Scientist: The target is a bacterial type II toxin-antitoxin system VapC family toxin: MMILIDSNIIIYAASGKFPALVEWMAEQNLAVSAISVLEVLGYHKLHISEKKELENLFAQITVLYPGAEVFRLAIKLRQERRISIGDALIAATALNETIALATHNTVDFSWINGLEIIDPLKHEAH

The starting nanobody, numbered sequentially along its chain, is: QVQLVESGGGSVQAGGSLRLSCAASGSIRRFFYMGWFRQAPGKEREGVAALSVLSRSTYYADSVKGRFTVSLDNAKNTVYLQMNSLKPEDTALYYCAAVGRLVRLPLQPQNYDYWGQGTQVTVSA

Structure prediction before any mutation:
Amino acid sequence: MMILIDSNIIIYAASGKFPALVEWMAEQNLAVSAISVLEVLGYHKLHISEKKELENLFAQITVLYPGAEVFRLAIKLRQERRISIGDALIAATALNETIALATHNTVDFSWINGLEIIDPLKHEAH
Amino acid sequence: QVQLVESGGGSVQAGGSLRLSCAASGSIRRFFYMGWFRQAPGKEREGVAALSVLSRSTYYADSVKGRFTVSLDNAKNTVYLQMNSLKPEDTALYYCAAVGRLVRLPLQPQNYDYWGQGTQVTVSA
Repeated sequence: MMILIDSNIIIYAASGKFPALVEWMAEQNLAVSAISVLEVLGYHKLHISEKKELENLFAQITVLYPGAEVFRLAIKLRQERRISIGDALIAATALNETIALATHNTVDFSWINGLEIIDPLKHEAH
Repeated sequence: QVQLVESGGGSVQAGGSLRLSCAASGSIRRFFYMGWFRQAPGKEREGVAALSVLSRSTYYADSVKGRFTVSLDNAKNTVYLQMNSLKPEDTALYYCAAVGRLVRLPLQPQNYDYWGQGTQVTVSA
């Protein structure tokens, strides 16, 4: 079963602060939005060697590009509540694909009807 | 408290081959990189080969490219270094190491947090 991760999951995994997250990611069939690829690889202070490693990581997982349907869903989400363009597109991608969203920022997405949310960092706490 | 244990060292003649193994006491999936380092007498520890556990990217020192291959067996929780076409200058104490974060230079020893005790490789002319 495919699970969509947000940009922060990738950043947290790379930080070294969350070894259980890295292990969880290795066990899953992951997808990522092209918006998240843009956010991570487009960071202007990203070192070339870090970029190369992250490019190799993205090559191992499914990258989902938002189409017209994803934009329509994202527009609707932004009309319902204050949400960033990136988060709206990520949520809309998960909704359009009928897959769960893995995020640590569960509060930012929990109001969205029909969206299954997984916090891969929360298992250690409860 | 991950322990890394190297094995497979020994003596060979130049042109020979050896395969080093690094067994981890815990899951290697928690690491971002695992790598092989070596230290010859009177020299500083240097990077030989490294592998990104998640992406499977590999990194090699110029001196070993084409001769050495790093690989991973998740089922055995083990990282390998296949060393072919060995030269006397490859003689060193070889260490396995690991780190749980993305680093700029996966072949730099100062980036690694977990270390094995080392296994000796001796290559005679």

Colleague: All structures and binding outcomes here are computed predictions, not assay results.

Scientist: How does L102Y, in the binder's CDR3, affect the bound state?

Colleague: It is predicted to be destabilised. L102 forms a backbone hydrogen bond with target A14 and nestles against target A14, E50, E53 and L54. Tyrosine may be too bulky there, but the model cannot place this design reliably.

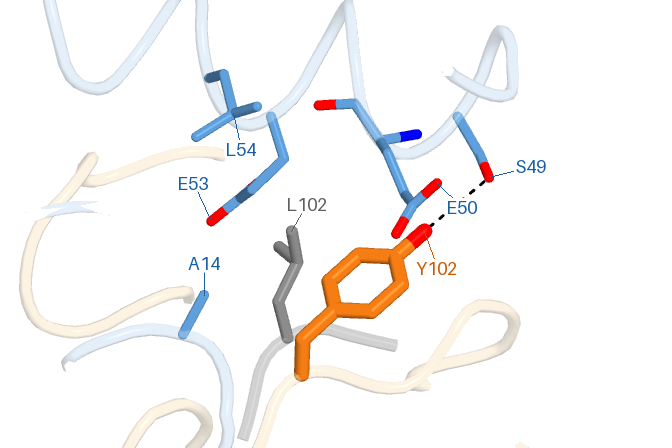
L102Y near target A14, S49, E50, E53 and L54, with the old side chain gray, the new one orange and target residues blue. Here and below, any dashes link polar atoms that lie close in one sampled model; only those that persist from model to model count as bonds in the text.

Scientist: Does binding go down with L54I, in CDR2?

Colleague: Yes, it is predicted to fall. The binder's leucine lies against target M25, A26 and L57, while isoleucine gives no dependable pose. Both are hydrophobic, so branching closer to the backbone may spoil the fit.

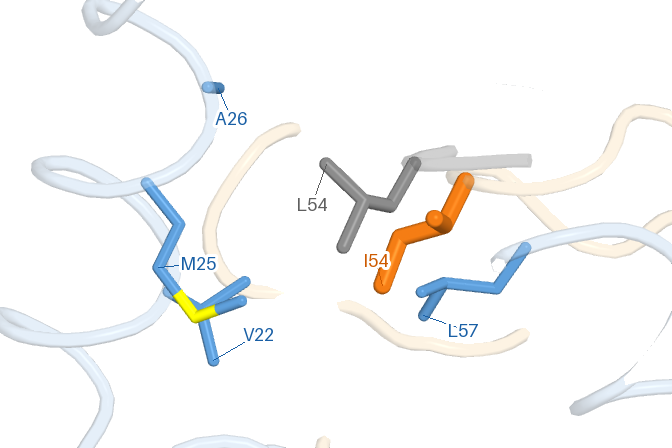
L54I beside target V22, M25, A26 and L57.

Scientist: What is G100Y, in CDR3, likely to do to binding?

Colleague: Likely enhance it greatly. Glycine only grazes target A13 and G16, whereas tyrosine rests on G16 and P19, and binder R29 also reaches target E27. A flat ring plausibly suits exposed glycine backbone and proline. This design becomes the reference.

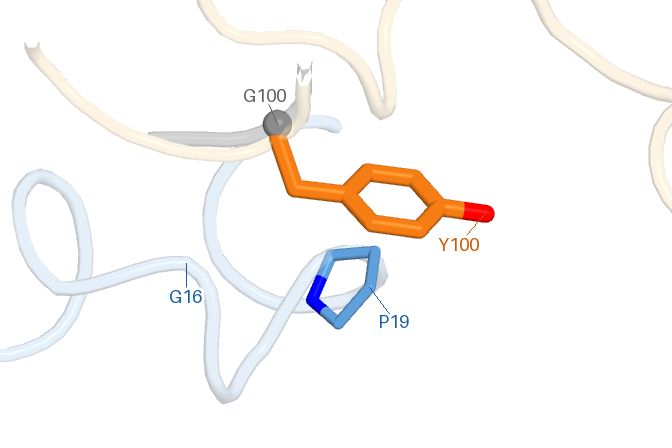
G100Y beside target G16 and P19.

Scientist: Is the design with R29H in CDR1 and Y100L the better binder?

Colleague: No, it is predicted to be far worse. H29 keeps target E23 and A26 but loses E27, and L100 keeps G16 but loses P19. Binder L54 also parts from target V22. Either replacement could be responsible.

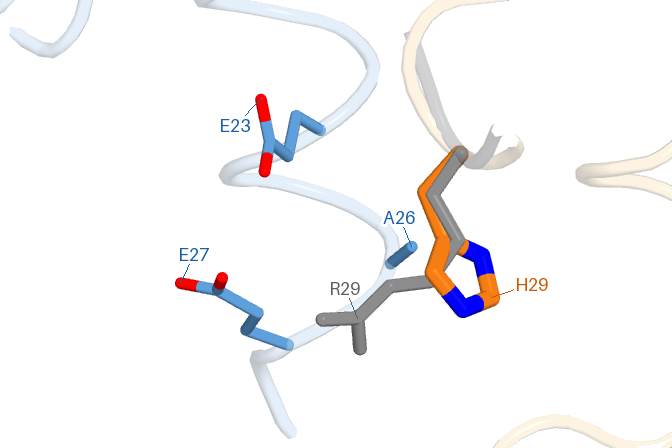
R29H beside target E23, A26 and E27.

Scientist: What happens to the bound state with S57G, in CDR2?

Colleague: It is computed to be less stable. Serine hydrogen-bonds to target N56, while glycine makes no lasting contact. Binder R30 picks up target E23, apparently without compensating.

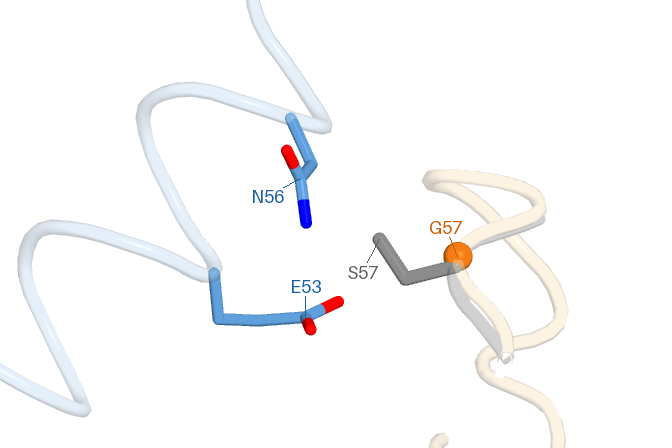
S57G beside target E53 and N56.

Scientist: Does S52G, also in CDR2, lower binding?

Colleague: No, predicted binding rises. Serine's hydrogen bond to target E53 disappears, but binder S57 now bonds to E53, the S55 backbone bonds to target Q60, and binder R56 leans on Q60. Removing the side chain may let the loop settle closer. This is the new reference.

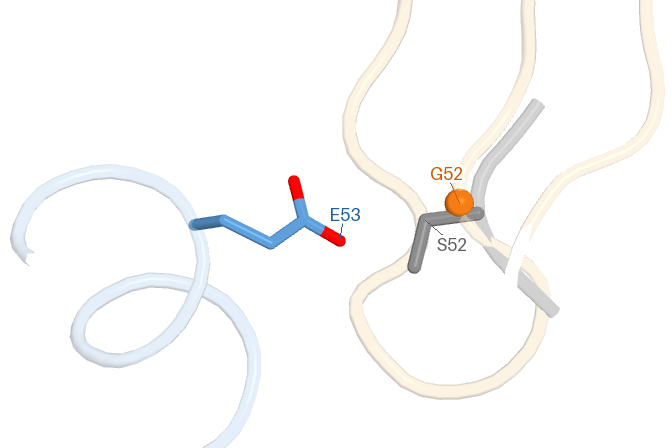
S52G beside target E53.

Scientist: What should S57D with L102V do?

Colleague: Likely diminish binding severely, with no trustworthy pose. Aspartate would put negative charge where serine bonds to target E53 and N56, and valine would shorten the side chain reaching target E50 and L54. Both are plausible costs, but they cannot be separated.

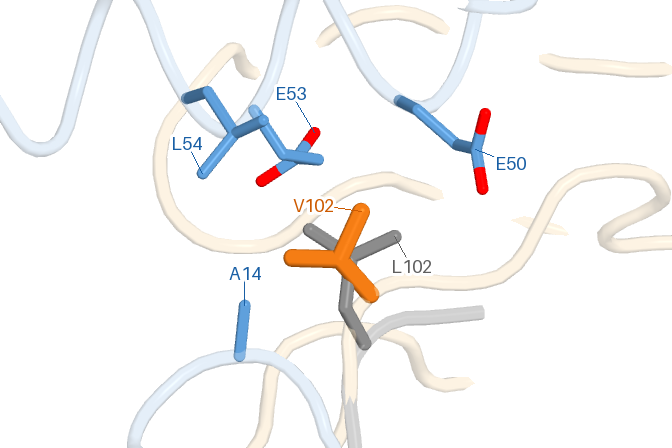
L102V beside target A14, E50, E53 and L54.

Scientist: Is the G52A design the better binder?

Colleague: No, it is predicted to be worse. Like glycine, alanine just brushes target E53, but binder Y33 loses E53, and binder S55 and R56 lose target Q60. As with serine, even a small side chain seems to hinder the loop's seating.

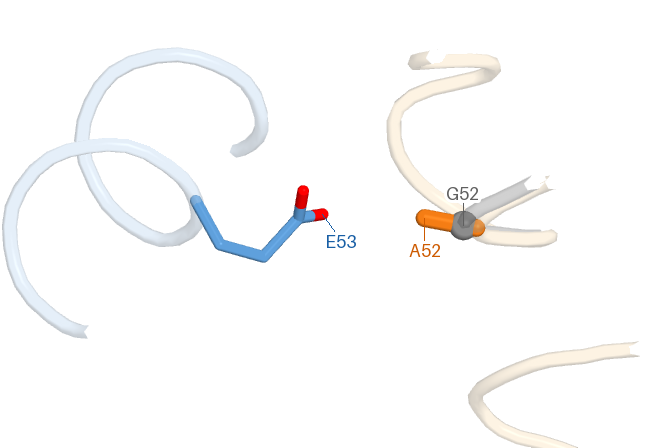
G52A beside target E53.

Scientist: How does the bound state respond to L54R?

Colleague: It is strongly destabilised in the prediction. Leucine covers target V22, M25, A26 and L57, and arginine leaves the placement uncertain. Burying a charge on that hydrophobic patch is probably costly.

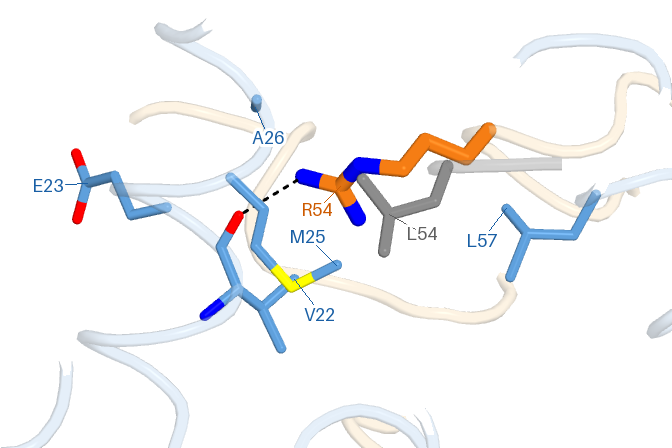
L54R beside target V22, E23, M25, A26 and L57.

Scientist: Does binding drop after S55T, in CDR2?

Colleague: No, it is expected to stay about level. Threonine preserves the hydrogen bond to target E53 and the contacts with N56 and L57. It lies more snugly against E53, but the backbone bond to Q60 goes. The reference keeps serine.

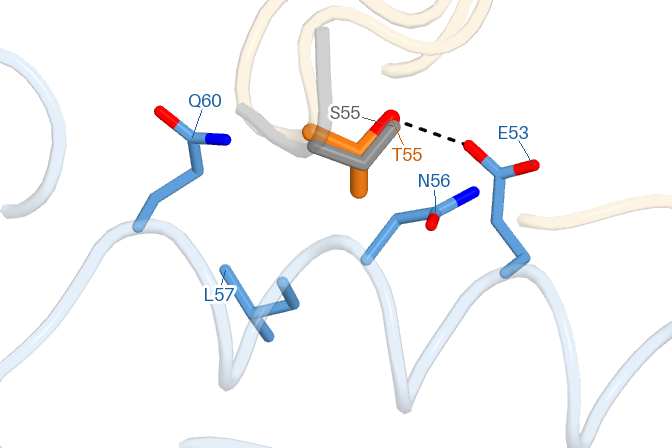
S55T beside target E53, N56, L57 and Q60.

Scientist: What is the likely effect of F32Y, in CDR1, with L102V?

Colleague: Much weaker predicted binding. Binder Y32 and Y33 gain hydrogen bonds to target E53, but binder S55 loses Q60. V102 keeps the backbone bond to target A14 yet loses target E50 and L54. Both valine designs fare badly, which suggests leucine's reach matters, though neither isolates it.

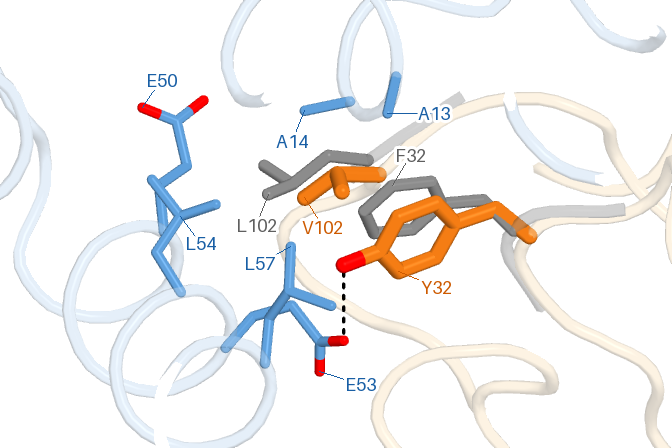
L102V and F32Y beside target A13, A14, E50, E53, L54 and L57.

Scientist: Does G52N with L102D make a better binder?

Colleague: No, a far worse one is predicted, in a different pose. N52 finds no steady partner. D102 abandons leucine's site for target S15 and K17, forming a salt bridge with the lysine. Repulsion from target E50 and E53 could explain the move, though N52 may contribute.

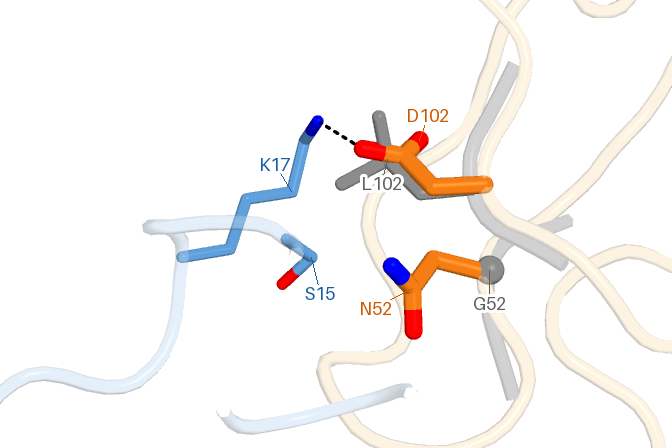
L102D and G52N with target S15 and K17, the old binder overlaid on the new pose.

Scientist: How would you characterise the bound state after Y100N?

Colleague: Greatly destabilised, by prediction. Asparagine still touches target G16 but misses P19, and binder F32 loses target E53. This single replacement supports the idea that the ring's cover of the proline matters.

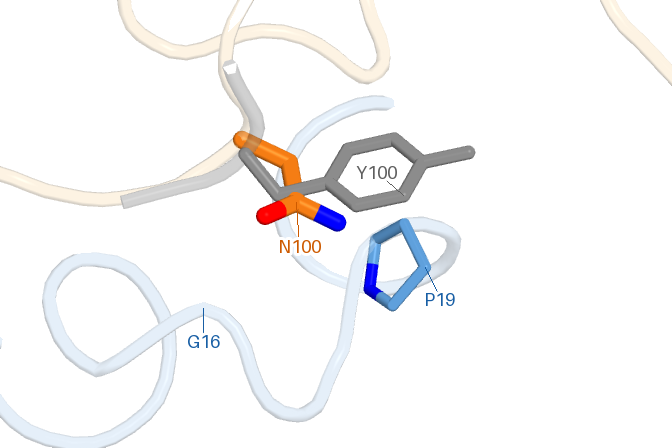
Y100N beside target G16 and P19.

Scientist: Does S57F bring binding down?

Colleague: No, predicted binding is about unchanged. Hydrogen bonds to target E53 and N56 give way to a ring lying against K52 and N56. That surface contact may repay the loss, as glycine could not. Serine stays.

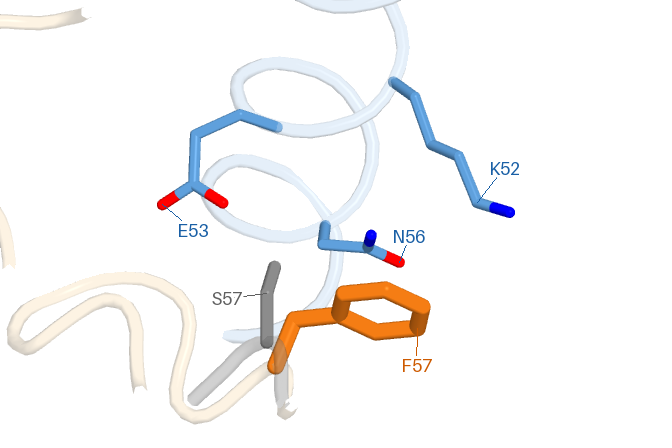
S57F beside target K52, E53 and N56.

Scientist: What are R29W and L54F likely to do together?

Colleague: Likely weaken binding sharply. W29 leaves target E23, A26 and E27 and merely skims Q60. F54 leaves target V22, M25 and A26 to lie by E53, N56 and L57. Binder S27 and R30 lose target E23 and P19, respectively. The larger rings may not fit the original sites, though neither is tested alone.

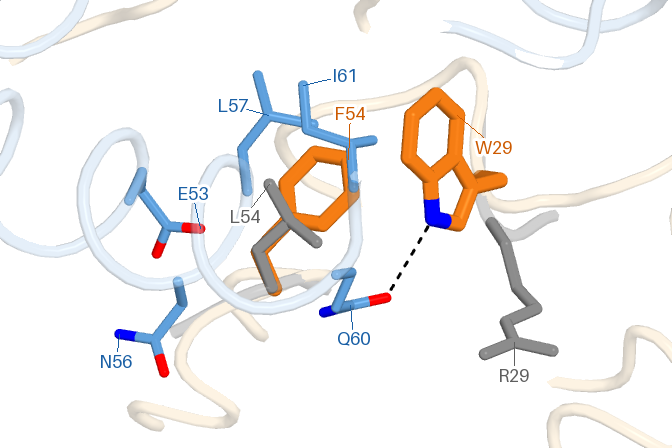
L54F and R29W with target E53, N56, L57, Q60 and I61, the old binder overlaid on the new pose.

Scientist: Is the design with R29N and F32W the better binder?

Colleague: Yes, it is predicted to be better. N29 gives up target E27 but adds a backbone hydrogen bond with E23. W32 keeps phenylalanine's contacts with target A13, A14 and E53, extends to target L54 and L57, and hydrogen-bonds to E53. Tryptophan offers both a broad hydrophobic face and an NH donor, but the credit belongs to the pair. Binder S55 loses Q60, yet this becomes the reference.

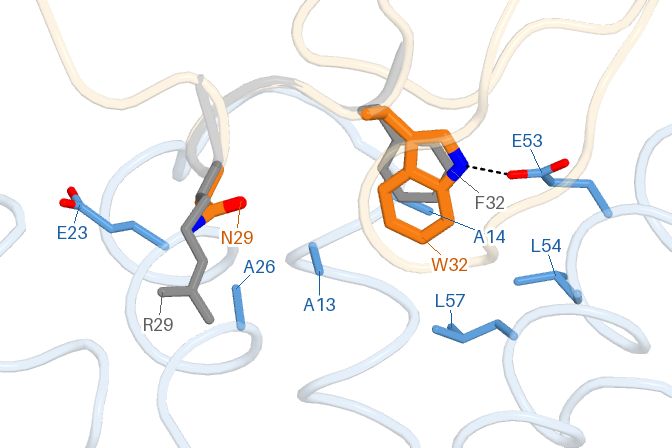
F32W and R29N beside target A13, A14, E23, A26, E53, L54 and L57.

Scientist: What do Y100R and R101W, in CDR3, do to the bound state?

Colleague: They are computed to destabilise it greatly. R100 loses tyrosine's hold on target G16 and P19, and W101, like the arginine before it, hardly meets the target. The pose shifts, loosening CDR1 from target E23 and P19. This fits the other losses of Y100, although W101 may share the blame.

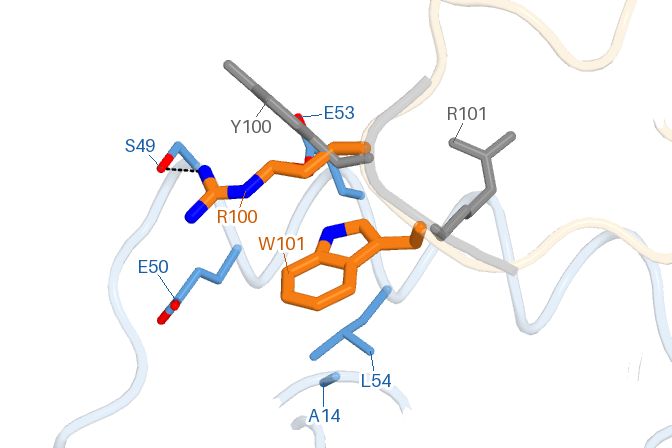
Y100R and R101W with target A14, S49, E50, E53 and L54, the old binder overlaid on the new pose.

Scientist: Does binding go down with F31L, in CDR1, and S55G?

Colleague: Yes, steeply in the prediction. L31 loses phenylalanine's faint touch on target V22. G55 trades serine's contacts for backbone bonds to target E53 and N56. Binder W32 loses target L57 and switches its hydrogen bond from E53 to the A13 backbone, while binder R30 gains a salt bridge with target E23. These mixed changes do not clearly explain so large a drop.

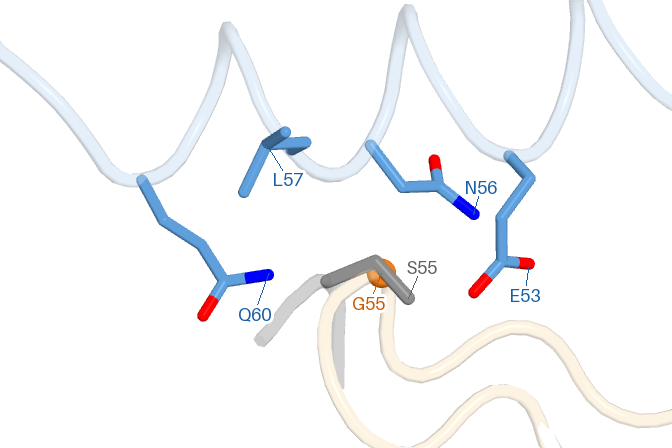
S55G beside target E53, N56, L57 and Q60.

Scientist: Which design is best overall?

Colleague: The one carrying R29N, F32W, S52G and G100Y. It is predicted to bind far better than the start, with a confidently modelled interface: QVQLVESGGGSVQAGGSLRLSCAASGSINRFWYMGWFRQAPGKEREGVAALGVLSRSTYYADSVKGRFTVSLDNAKNTVYLQMNSLKPEDTALYYCAAVYRLVRLPLQPQNYDYWGQGTQVTVSA

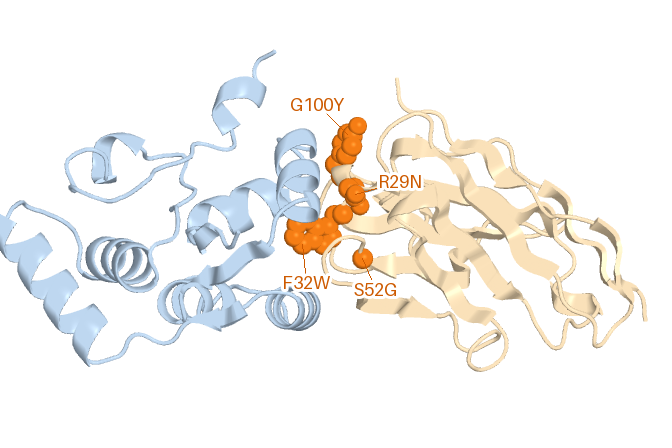
The whole final complex, with the target pale blue, the binder pale orange and side chains differing from the start as orange spheres.

Scientist: So what does this target want from a binder?

Colleague: The predictions favor well-fitted hydrophobic side chains: tyrosine at binder 100 over target G16 and P19, leucine at binder 54 on target V22, M25, A26 and L57, and leucine at binder 102 between target A14 and L54. They also favor tryptophan at binder 32 together with asparagine at 29, whose backbone bonds to target E23.

Target E53 is the polar hub, accepting hydrogen bonds from binder W32, S55, S57 and Y59. Binder R104 pairs with target E50, though neither it nor Y59 is varied. Binder position 52 does best as glycine, while 55 tolerates threonine and 57 phenylalanine.

The predictions argue against replacing either leucine, removing the ring at 100, or stripping 57 to glycine. Acidic residues near target E50 and E53 look risky too, though that evidence comes only from paired replacements.